Interviewer: What surface of the target does this antibody Fv cover?

Designer: The target is a Cro/CI family transcriptional regulator from Pseudomonadota. The Fv covers a patch of helices and loops rich in small and nonpolar residues, with several acidic side chains, and reaches the C-terminal tail. Every structure and outcome here comes from a predictive model, not from measurement.

Interviewer: The target sequence is: MNEAINSAATAAGGQSALARLLGIKPPTVNQWVKGTRAVPARFCPDIEAATGVPCEELRPDVNWAVLRGGRGVGHD

The starting Fv is: VH: QVQLQESGPGLVKPSQTLSLTCSFSGFSLSSKYTVWGWIRQPSGKGLEWLAYIQYVDTKVYNPSLKSRLTISKDTSKNQVSLKITSVTAADTAVYFCARGGGNTAHYWGQGTLVTVSS VL: DIQMTQSTSSLSASVGDRVTITCRASQRISKMLAWYQQKPGKAVKLLIYYASTLQSGVPSRFSGSGSGTDYTLTISSLQQEDFATYFCQQNYNQPWTFGQGTKLEIK

Modelled complex:
């Protein structure tokens, strides 16, 4: 179980709700929550913008330092 | 620079409809994950969120007030509006609009006082 | 609905003090907890989200911690501009709810 993405799904209103926000199918989100597939790095900024769960929690193996120069909740 | 400004009637008589408008600059309603919301603070009391709306037109209302609330957005005017029907003295408060992401409120307006009185 | 409780309604402190403000949720919220600062005459400011992630532009003397139901905001060395009211908010389940606030006053 990937707790960070599970928390993101809960905050979005469920796995299906998160999938709709991201423009993807619900089984894909379920695979992320179960841990059978990693959350792709390209989705992490969108997930953080939608749910408040940080990129560092979703993909701790990725260097997010460049993103932190101006990204976060509430930014355009 | 992001700025939000509430506009409201100041004084509303009981049983009438309270209408509030939030005008904003420095950004667009079309941001995909933007959440726009209304929060109030009655005198000497805590904060109470009322409603919020997302770009994809998802609307969420505080369940205790849901039957009296309507939130809407007008992207061509850069405005978000809230209506509260059948007001009573309990609706007297400072009303804030807010913009956020990640289900948090990052930018808040200065607030507008609405008094419900005969 | 998830109730957020800030058991202390006001605190007195001096510039330079270390201050801790607490917030308790009525159920586990998986670190989906934000802190806000409200000053008279100023717009409310988001300080921290996801329990411990500092919002861009917020001074590093602010930090957050906690898990489960118990969360804290810490100011490591209080500055004159930090006297304000602080609110917690959960964003785990709708409706998103606030604590009643903790007012930080000059001693």
């Amino acid at each position: 179980m990937n707790e960070a993405i599970n928390s993101a799904a809960t905050a979005a209103g469920g796995q299906s709700a998160l999938a709709r926000l991201l423009g993807i199918k619900p089984p894909t989100v379920n695979q992320w929550v179960k841990g059978t597939r990693a959350v792709p790095a390209r989705f992490c900024p969108d997930i953080e913008a939608a749910t408040g769960v940080p990129c560092e929690e979703l993909r701790p193996d990725v260097n997010w330092a460049v993103l932190r120069g101006g990204r976060g909740v509430g930014h355009d | 620079q992001v700025q939000l400004q509430e506009s409201g009637p100041g004084l509303v008589k009981p049983s009438q409809t309270l209408s509030l408008t939030c005008s904003f600059s420095g950004f667009s309603l079309s941001s995909k994950y933007t959440v726009w919301g209304w929060i109030r603070q009655p005198s000497g009391k805590g904060l109470e969120w009322l409603a919020y709306i997302q770009y994809v037109d998802t609307k969420v209302y505080n369940p205790s007030l849901k039957s009296r609330l309507t939130i809407s957005k007008d992207t061509s005017k850069n405005q978000v509006s809230l209506k509260i029907t059948s007001v009573t003295a309990a609706d007297t408060a400072v009303y804030f609009c807010a913009r956020g992401g990640g289900n948090t409120a990052h930018y808040w307006g200065q607030g507008t006082l609405v008094t419900v009185s005969s | 609905d998830i109730q957020m409780t800030q058991s202390t309604s006001s605190l007195s402190a001096s510039v330079g003090d270390r201050v801790t403000i607490t917030c308790r949720a009525s159920q586990r919220i998986s670190k989906m907890l934000a802190w806000y600062q409200q000053k008279p005459g100023k717009a409310v400011k988001l300080l921290i989200y996801y329990a411990s992630t500092l919002q861009s532009g917020v001074p590093s003397r602010f930090s957050g911690s906690g898990s489960g139901t118990d969360y804290t905001l810490t100011i490591s060395s209080l500055q004159q501009e930090d006297f304000a009211t602080y609110f917690c908010q959960q964003n785990y389940n709708q409706p998103w709810t606030f604590g009643q606030g903790t007012k930080l006053e000059i001693k």

Numbering runs sequentially along each chain, and antibody residues are marked heavy or light. What does M to R at light position 32 do?

Designer: Light M32, in CDR-L1, rests against target V53. The calculation strongly disfavors the variant and finds no reliable binding arrangement. A charge is probably hard to accommodate against this nonpolar spot.

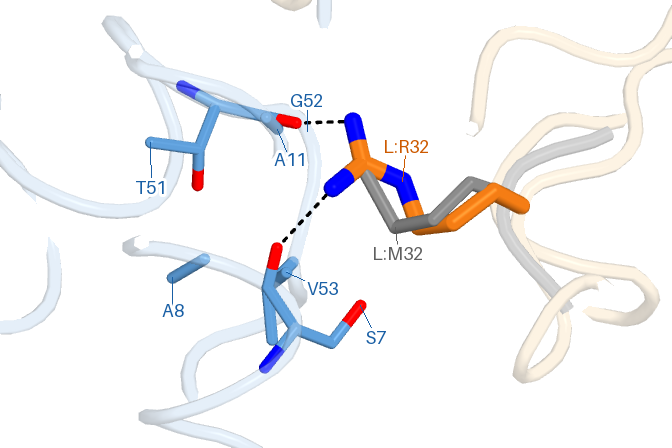
M to R at light position 32 near target A11 and V53, with the old side chain gray, the new one orange and target residues blue. Throughout, dashed lines are the polar contacts of just the one model drawn; the description keeps to bonds found in a majority of the models.

Interviewer: And G to A at heavy position 26?

Designer: This CDR-H1 glycine has no persistent contact with the target. The ranking is essentially unchanged, so glycine stays. Alanine makes no lasting contact either, although heavy Y33 now meets target L22.

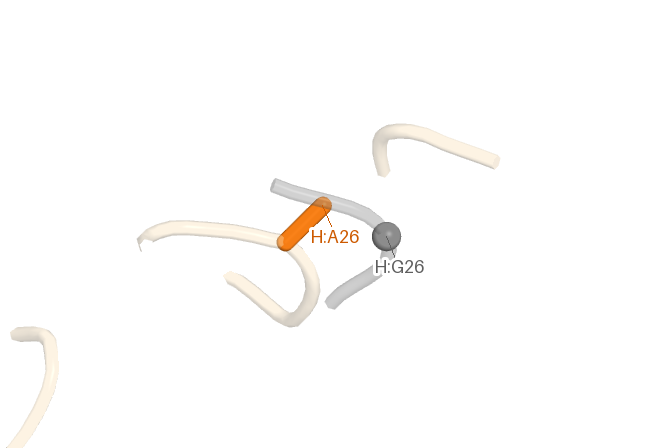
G to A at heavy position 26, with no target residue close enough to draw.

Interviewer: What about N to D at heavy position 103?

Designer: Heavy N103, in CDR-H3, hydrogen-bonds to the backbone of target A11. Predicted affinity decreases sharply, and the complex cannot be placed with confidence. Aspartate has a similar shape but cannot donate a hydrogen bond, so it may leave a negative charge facing a backbone carbonyl.

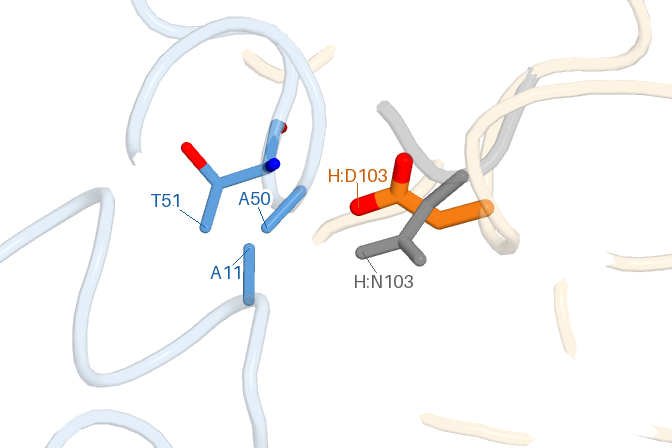
N to D at heavy position 103, laid onto the parent pose beside target A11, A50 and T51.

Interviewer: How does S to T at light position 30 fare?

Designer: This CDR-L1 serine only grazes target S7. The variant ranks level with the parent sequence and is not kept. Threonine forms a hydrogen bond to target S7, but that may merely replace one with water.

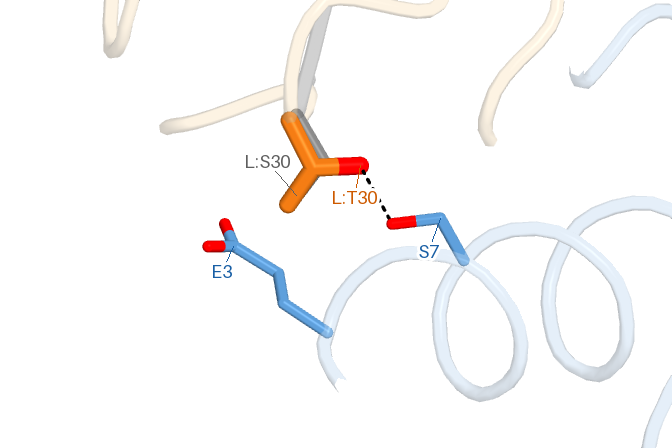
S to T at light position 30, with target E3 and S7.

Interviewer: What happens with G to R at heavy position 101?

Designer: The glycine, in CDR-H3, brushes target A49, V73 and G74. This edit is predicted to stabilize the complex and enters the parent sequence. Arginine hydrogen-bonds to the backbone of target H75. In CDR-H2, heavy Y55 now lies against target L21 and bonds to its backbone, while the heavy V56 backbone bonds to target R20. The benefit may come from both the reach to the tail and this broader fit.

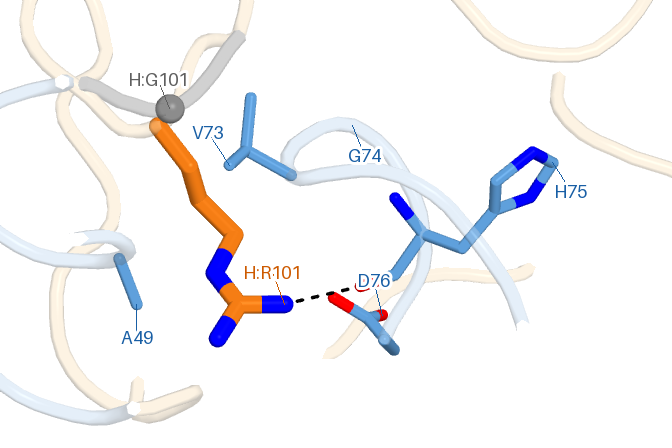
G to R at heavy position 101, with target A49 and V73 through D76.

Interviewer: Suppose Y to H at heavy position 33 comes with R to F at heavy position 101.

Designer: Heavy Y33, in CDR-H1, covers target L22, D46, A49 and A50, and heavy R101 holds the target H75 backbone. The pair ranks worse. Histidine keeps similar contacts, with target L21 replacing L22, while phenylalanine leans on target G74 without a hydrogen bond. Either the smaller ring at heavy position 33 or the lost bond could be responsible.

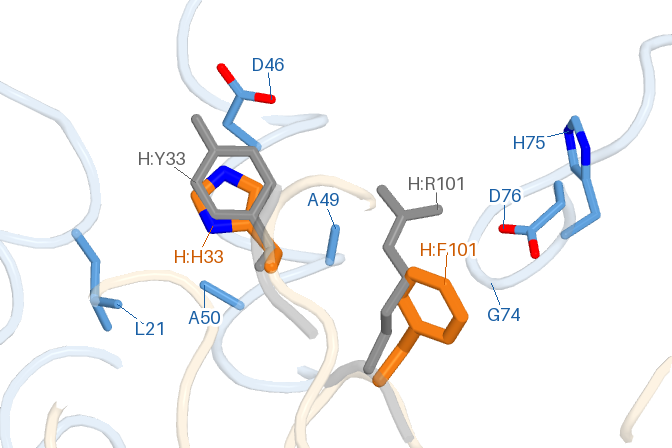
Y to H at heavy position 33 and R to F at heavy position 101, with target L21, D46, A49, G74 and H75.

Interviewer: What of Y to H at light position 92 together with W to T at light position 96?

Designer: Both are in CDR-L3, where light Y92 sits against target T10 and light W96 has no regular contact. The calculation favors this variant, and both edits carry forward. Histidine lightly touches target S7, T10 and A11, and threonine stays unengaged. Light Q94 gains hydrogen bonds to the backbone of target A11 and A12, while heavy G102 loses its backbone bond to target A49. Smaller side chains may let the loop settle differently, but neither edit can be credited alone.

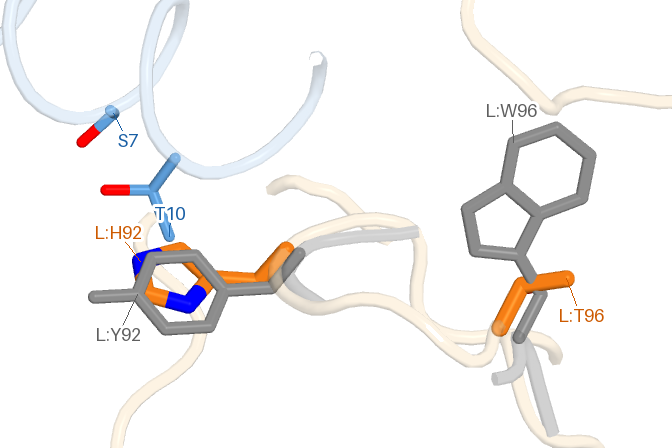
Y to H at light position 92 and W to T at light position 96, with target S7 and T10.

Interviewer: And Y to R at heavy position 107?

Designer: This CDR-H3 tyrosine skims target D76. Predicted affinity hardly moves, so tyrosine remains. Despite the opposite charges, arginine forms no stable contact with the aspartate.

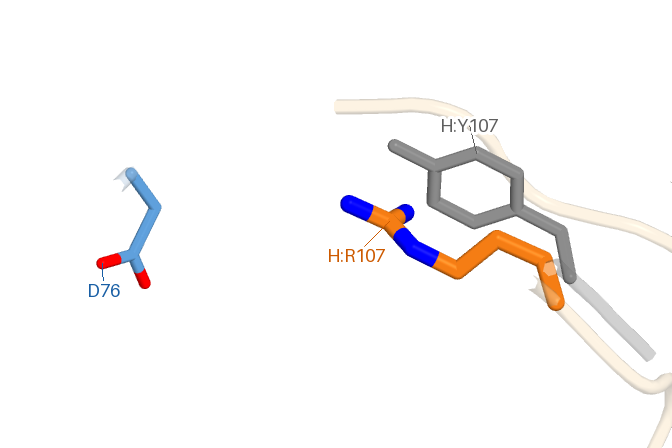
Y to R at heavy position 107, with target D76.

Interviewer: How about Y to F at heavy position 55 plus Y to R at light position 50?

Designer: Heavy Y55 contacts target L21 and bonds to its backbone, while light Y50, in CDR-L2, lies across target P54 and E57. Together the edits are predicted to destabilize the complex severely, and no dependable pose emerges. One removes a bonding hydroxyl and the other trades a ring on proline for a flexible charge. This variant cannot separate their effects.

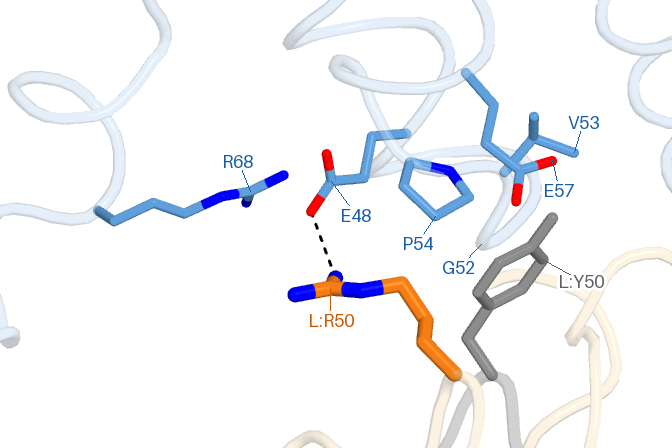
Y to R at light position 50, with target E48, P54, E57 and R68.

Interviewer: What does T to F at heavy position 58 do?

Designer: In the parent sequence, this CDR-H2 threonine hydrogen-bonds to target R20. The edit is expected to hurt. Phenylalanine rests on that arginine without the bond, and heavy V56 loses both its backbone bond and its packing there. The bulky ring seems to disrupt a small polar network.

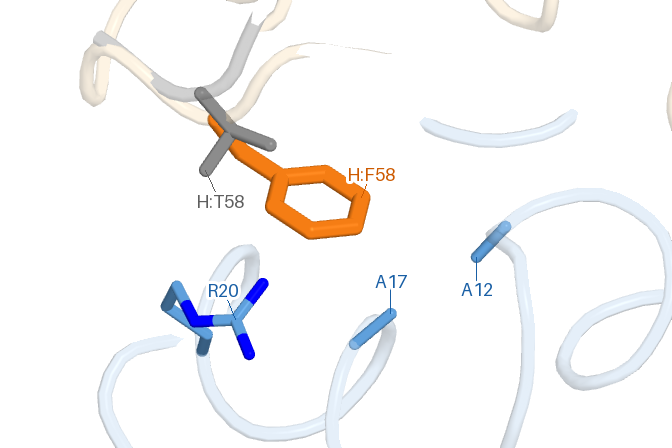
T to F at heavy position 58, with target A12, A17 and R20.

Interviewer: And Y to R at light position 49?

Designer: By now this framework tyrosine makes only glancing contact with target G74. Predicted affinity increases, and the variant becomes the parent sequence. Arginine just reaches target E48, V73 and G74, and heavy Y33 loses its contact with target L22. Attraction to the acidic surface is plausible, but these faint contacts do not really explain the gain.

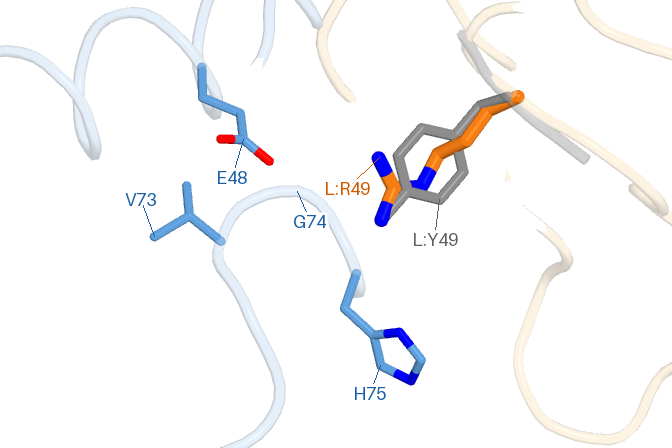
Y to R at light position 49, with target E48, V73, G74 and H75.

Interviewer: What comes of F to H at heavy position 27 with Y to H at heavy position 55?

Designer: Heavy F27, in CDR-H1, lies against target D76, and heavy Y55 still engages target L21. The calculation shows no real preference, so neither edit is kept. Heavy H27 lets go of the tail, heavy H55 touches target L21 without the backbone bond, and heavy Y33 regains target L22. The lost interactions look dispensable, unless the changes offset each other.

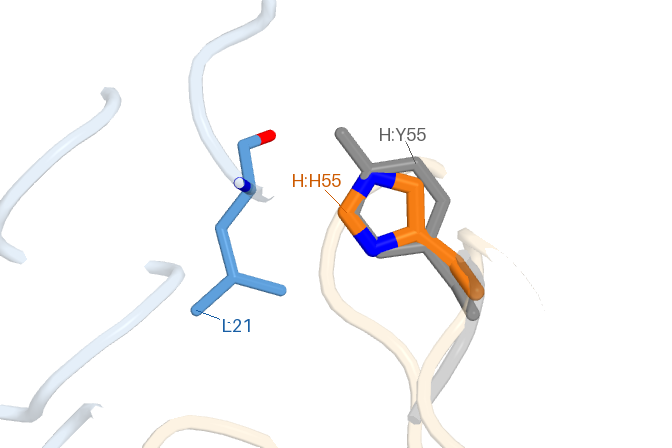
Y to H at heavy position 55, with target L21.

Interviewer: Take Y to A at heavy position 33 with T to S at heavy position 58.

Designer: Heavy Y33 now hydrogen-bonds to target D46 and covers D46, A49 and A50, while heavy T58 bonds to target R20. This variant is disfavored by the calculation. Alanine retains only target A49 and A50, and serine scarcely reaches target R20. A new salt bridge from heavy K32 to target D46 apparently fails to compensate, though either edit could carry the cost.

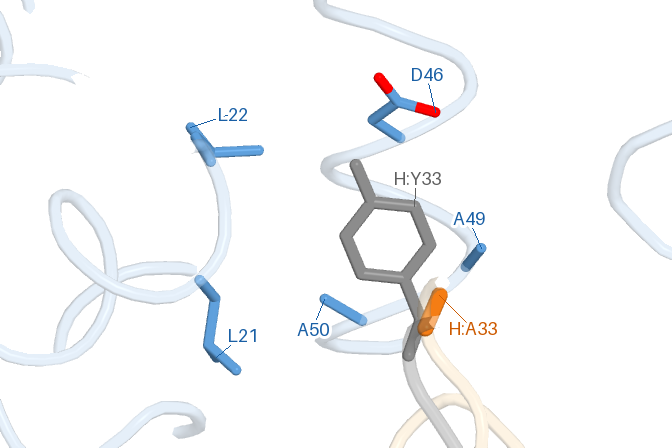
Y to A at heavy position 33, with target L21, L22, D46, A49 and A50.

Interviewer: What about Y to K at heavy position 107?

Designer: The tyrosine has no consistent target contact at this stage. The edit is expected neither to help nor to hurt, and is dropped. Lysine finds no partner either, suggesting that this position contributes little to the interface.

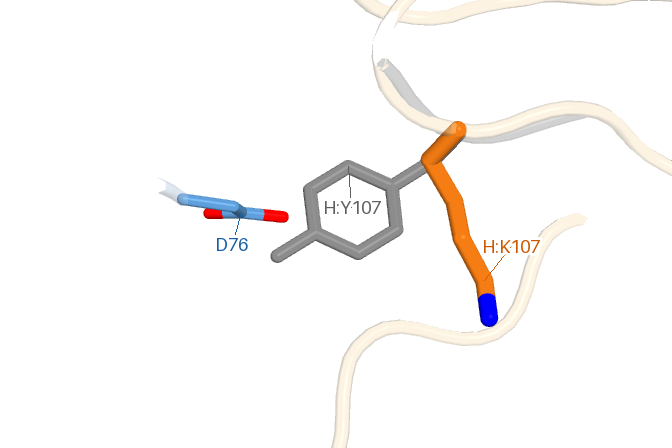
Y to K at heavy position 107, with target D76.

Interviewer: And F to R at heavy position 27 alongside H to M at light position 92?

Designer: Heavy F27 touches target D76, and light H92 now shares a backbone-to-backbone hydrogen bond with target A11. Predicted affinity decreases. Arginine makes no lasting contact, and methionine lies against target S7 without that bond. Heavy Q54 and Y55 also lose their hold on target L21, which heavy Y33 picks up. The Fv may shift as a whole, but which edit drives that is unclear.

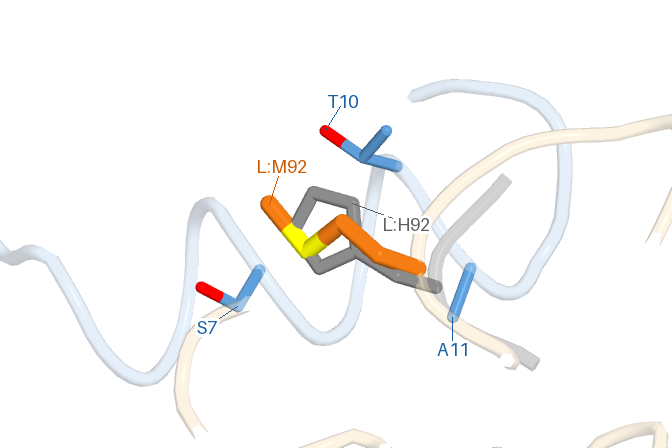
H to M at light position 92, with target S7, T10 and A11.

Interviewer: How does H to D at heavy position 106 fare?

Designer: This CDR-H3 histidine has marginal contact with target G74. The variant ranks about the same, leaving the parent sequence unchanged. Aspartate has no steady partner, and heavy N103 gains packing and a backbone hydrogen bond at target T51 without evident benefit.

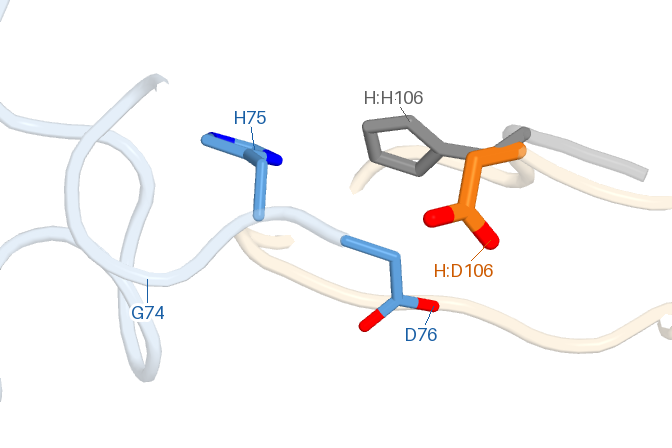
H to D at heavy position 106, with target G74, H75 and D76.

Interviewer: What does Y to F at heavy position 33 do by itself?

Designer: The tyrosine bonds to target D46 and spreads over D46, A49 and A50. Predicted affinity holds roughly steady, and tyrosine is retained. Phenylalanine loses the hydrogen bond but preserves the packing, so the hydroxyl appears to add little.

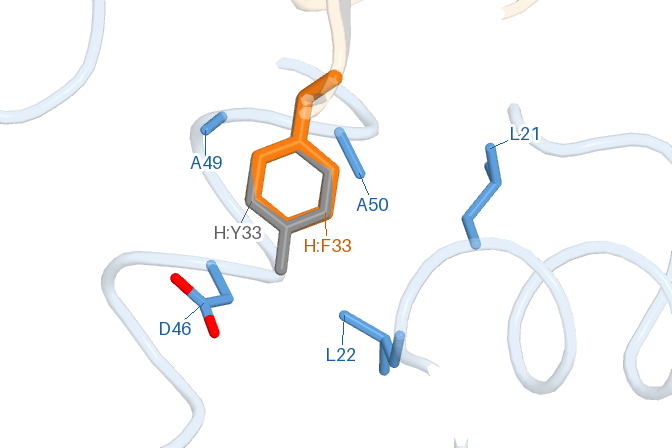
Y to F at heavy position 33, with target L21, L22, D46, A49 and A50.

Interviewer: And Y to L at light position 50?

Designer: Light Y50 rests on target P54 and E57. The variant ranks far worse. Leucine meets target G52 and P54 but not E57, and light M32 loses target A11, although light H92 gains a hydrogen bond to target S7. Hydrophobicity alone seems insufficient, and the site probably needs tyrosine's flat ring or its reach. That also fits the earlier variant containing arginine here.

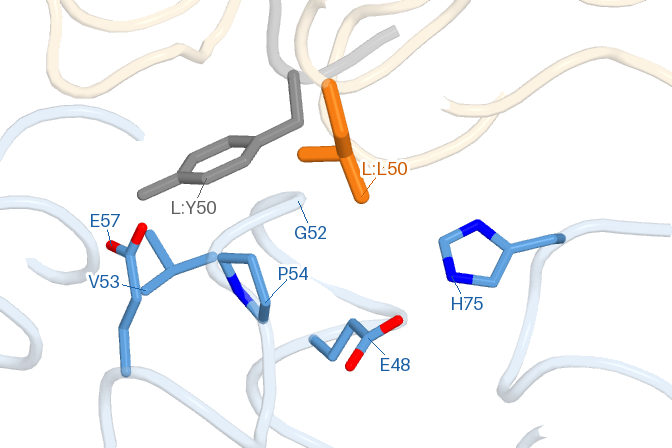
Y to L at light position 50, with target G52, V53, P54 and E57.

Interviewer: Which design comes out best overall?

Designer: It carries G to R at heavy position 101, Y to R at light position 49, Y to H at light position 92 and W to T at light position 96. It ranks far better than the start, and its interface is predicted with confidence.

Its sequence is: VH: QVQLQESGPGLVKPSQTLSLTCSFSGFSLSSKYTVWGWIRQPSGKGLEWLAYIQYVDTKVYNPSLKSRLTISKDTSKNQVSLKITSVTAADTAVYFCARGRGNTAHYWGQGTLVTVSS VL: DIQMTQSTSSLSASVGDRVTITCRASQRISKMLAWYQQKPGKAVKLLIRYASTLQSGVPSRFSGSGSGTDYTLTISSLQQEDFATYFCQQNHNQPTTFGQGTKLEIK

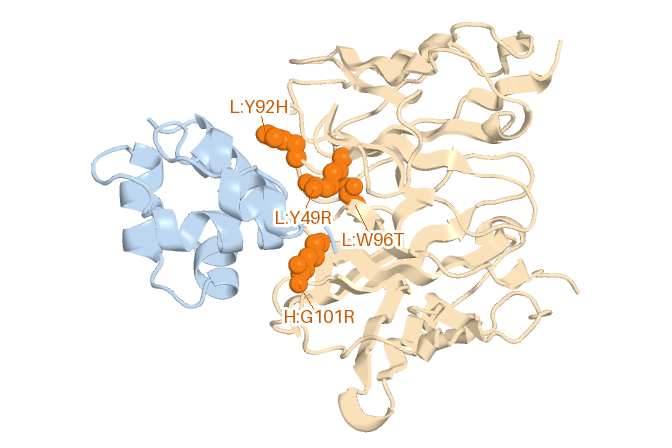
The whole final complex, with the target pale blue, the binder pale orange and side chains that differ from the start as orange spheres.

Interviewer: So what does this target want from a binder?

Designer: The predictions most clearly favor keeping a tyrosine at light position 50 over target P54 and E57, a nonpolar methionine at light position 32 against target A11 and V53, and a neutral hydrogen-bond donor at heavy position 103 for the target A11 backbone.

Around that core, they favor a large aromatic ring at heavy position 33, with its hydroxyl optional, and a CDR-H2 fitted against target R20 and L21, with threonine at heavy position 58. The smaller pair at light positions 92 and 96 is favored jointly, perhaps because it lets light Q94 reach the target backbone. Arginine is predicted to help at heavy position 101 and light position 49, though neither keeps a firm contact in the final model.

The calculation argues against arginine at light position 32, aspartate at heavy position 103, leucine at light position 50 and a bulky ring at heavy position 58. Nor does it reward every positive charge near the target's acidic end, since neither arginine nor lysine at heavy position 107 improves predicted binding.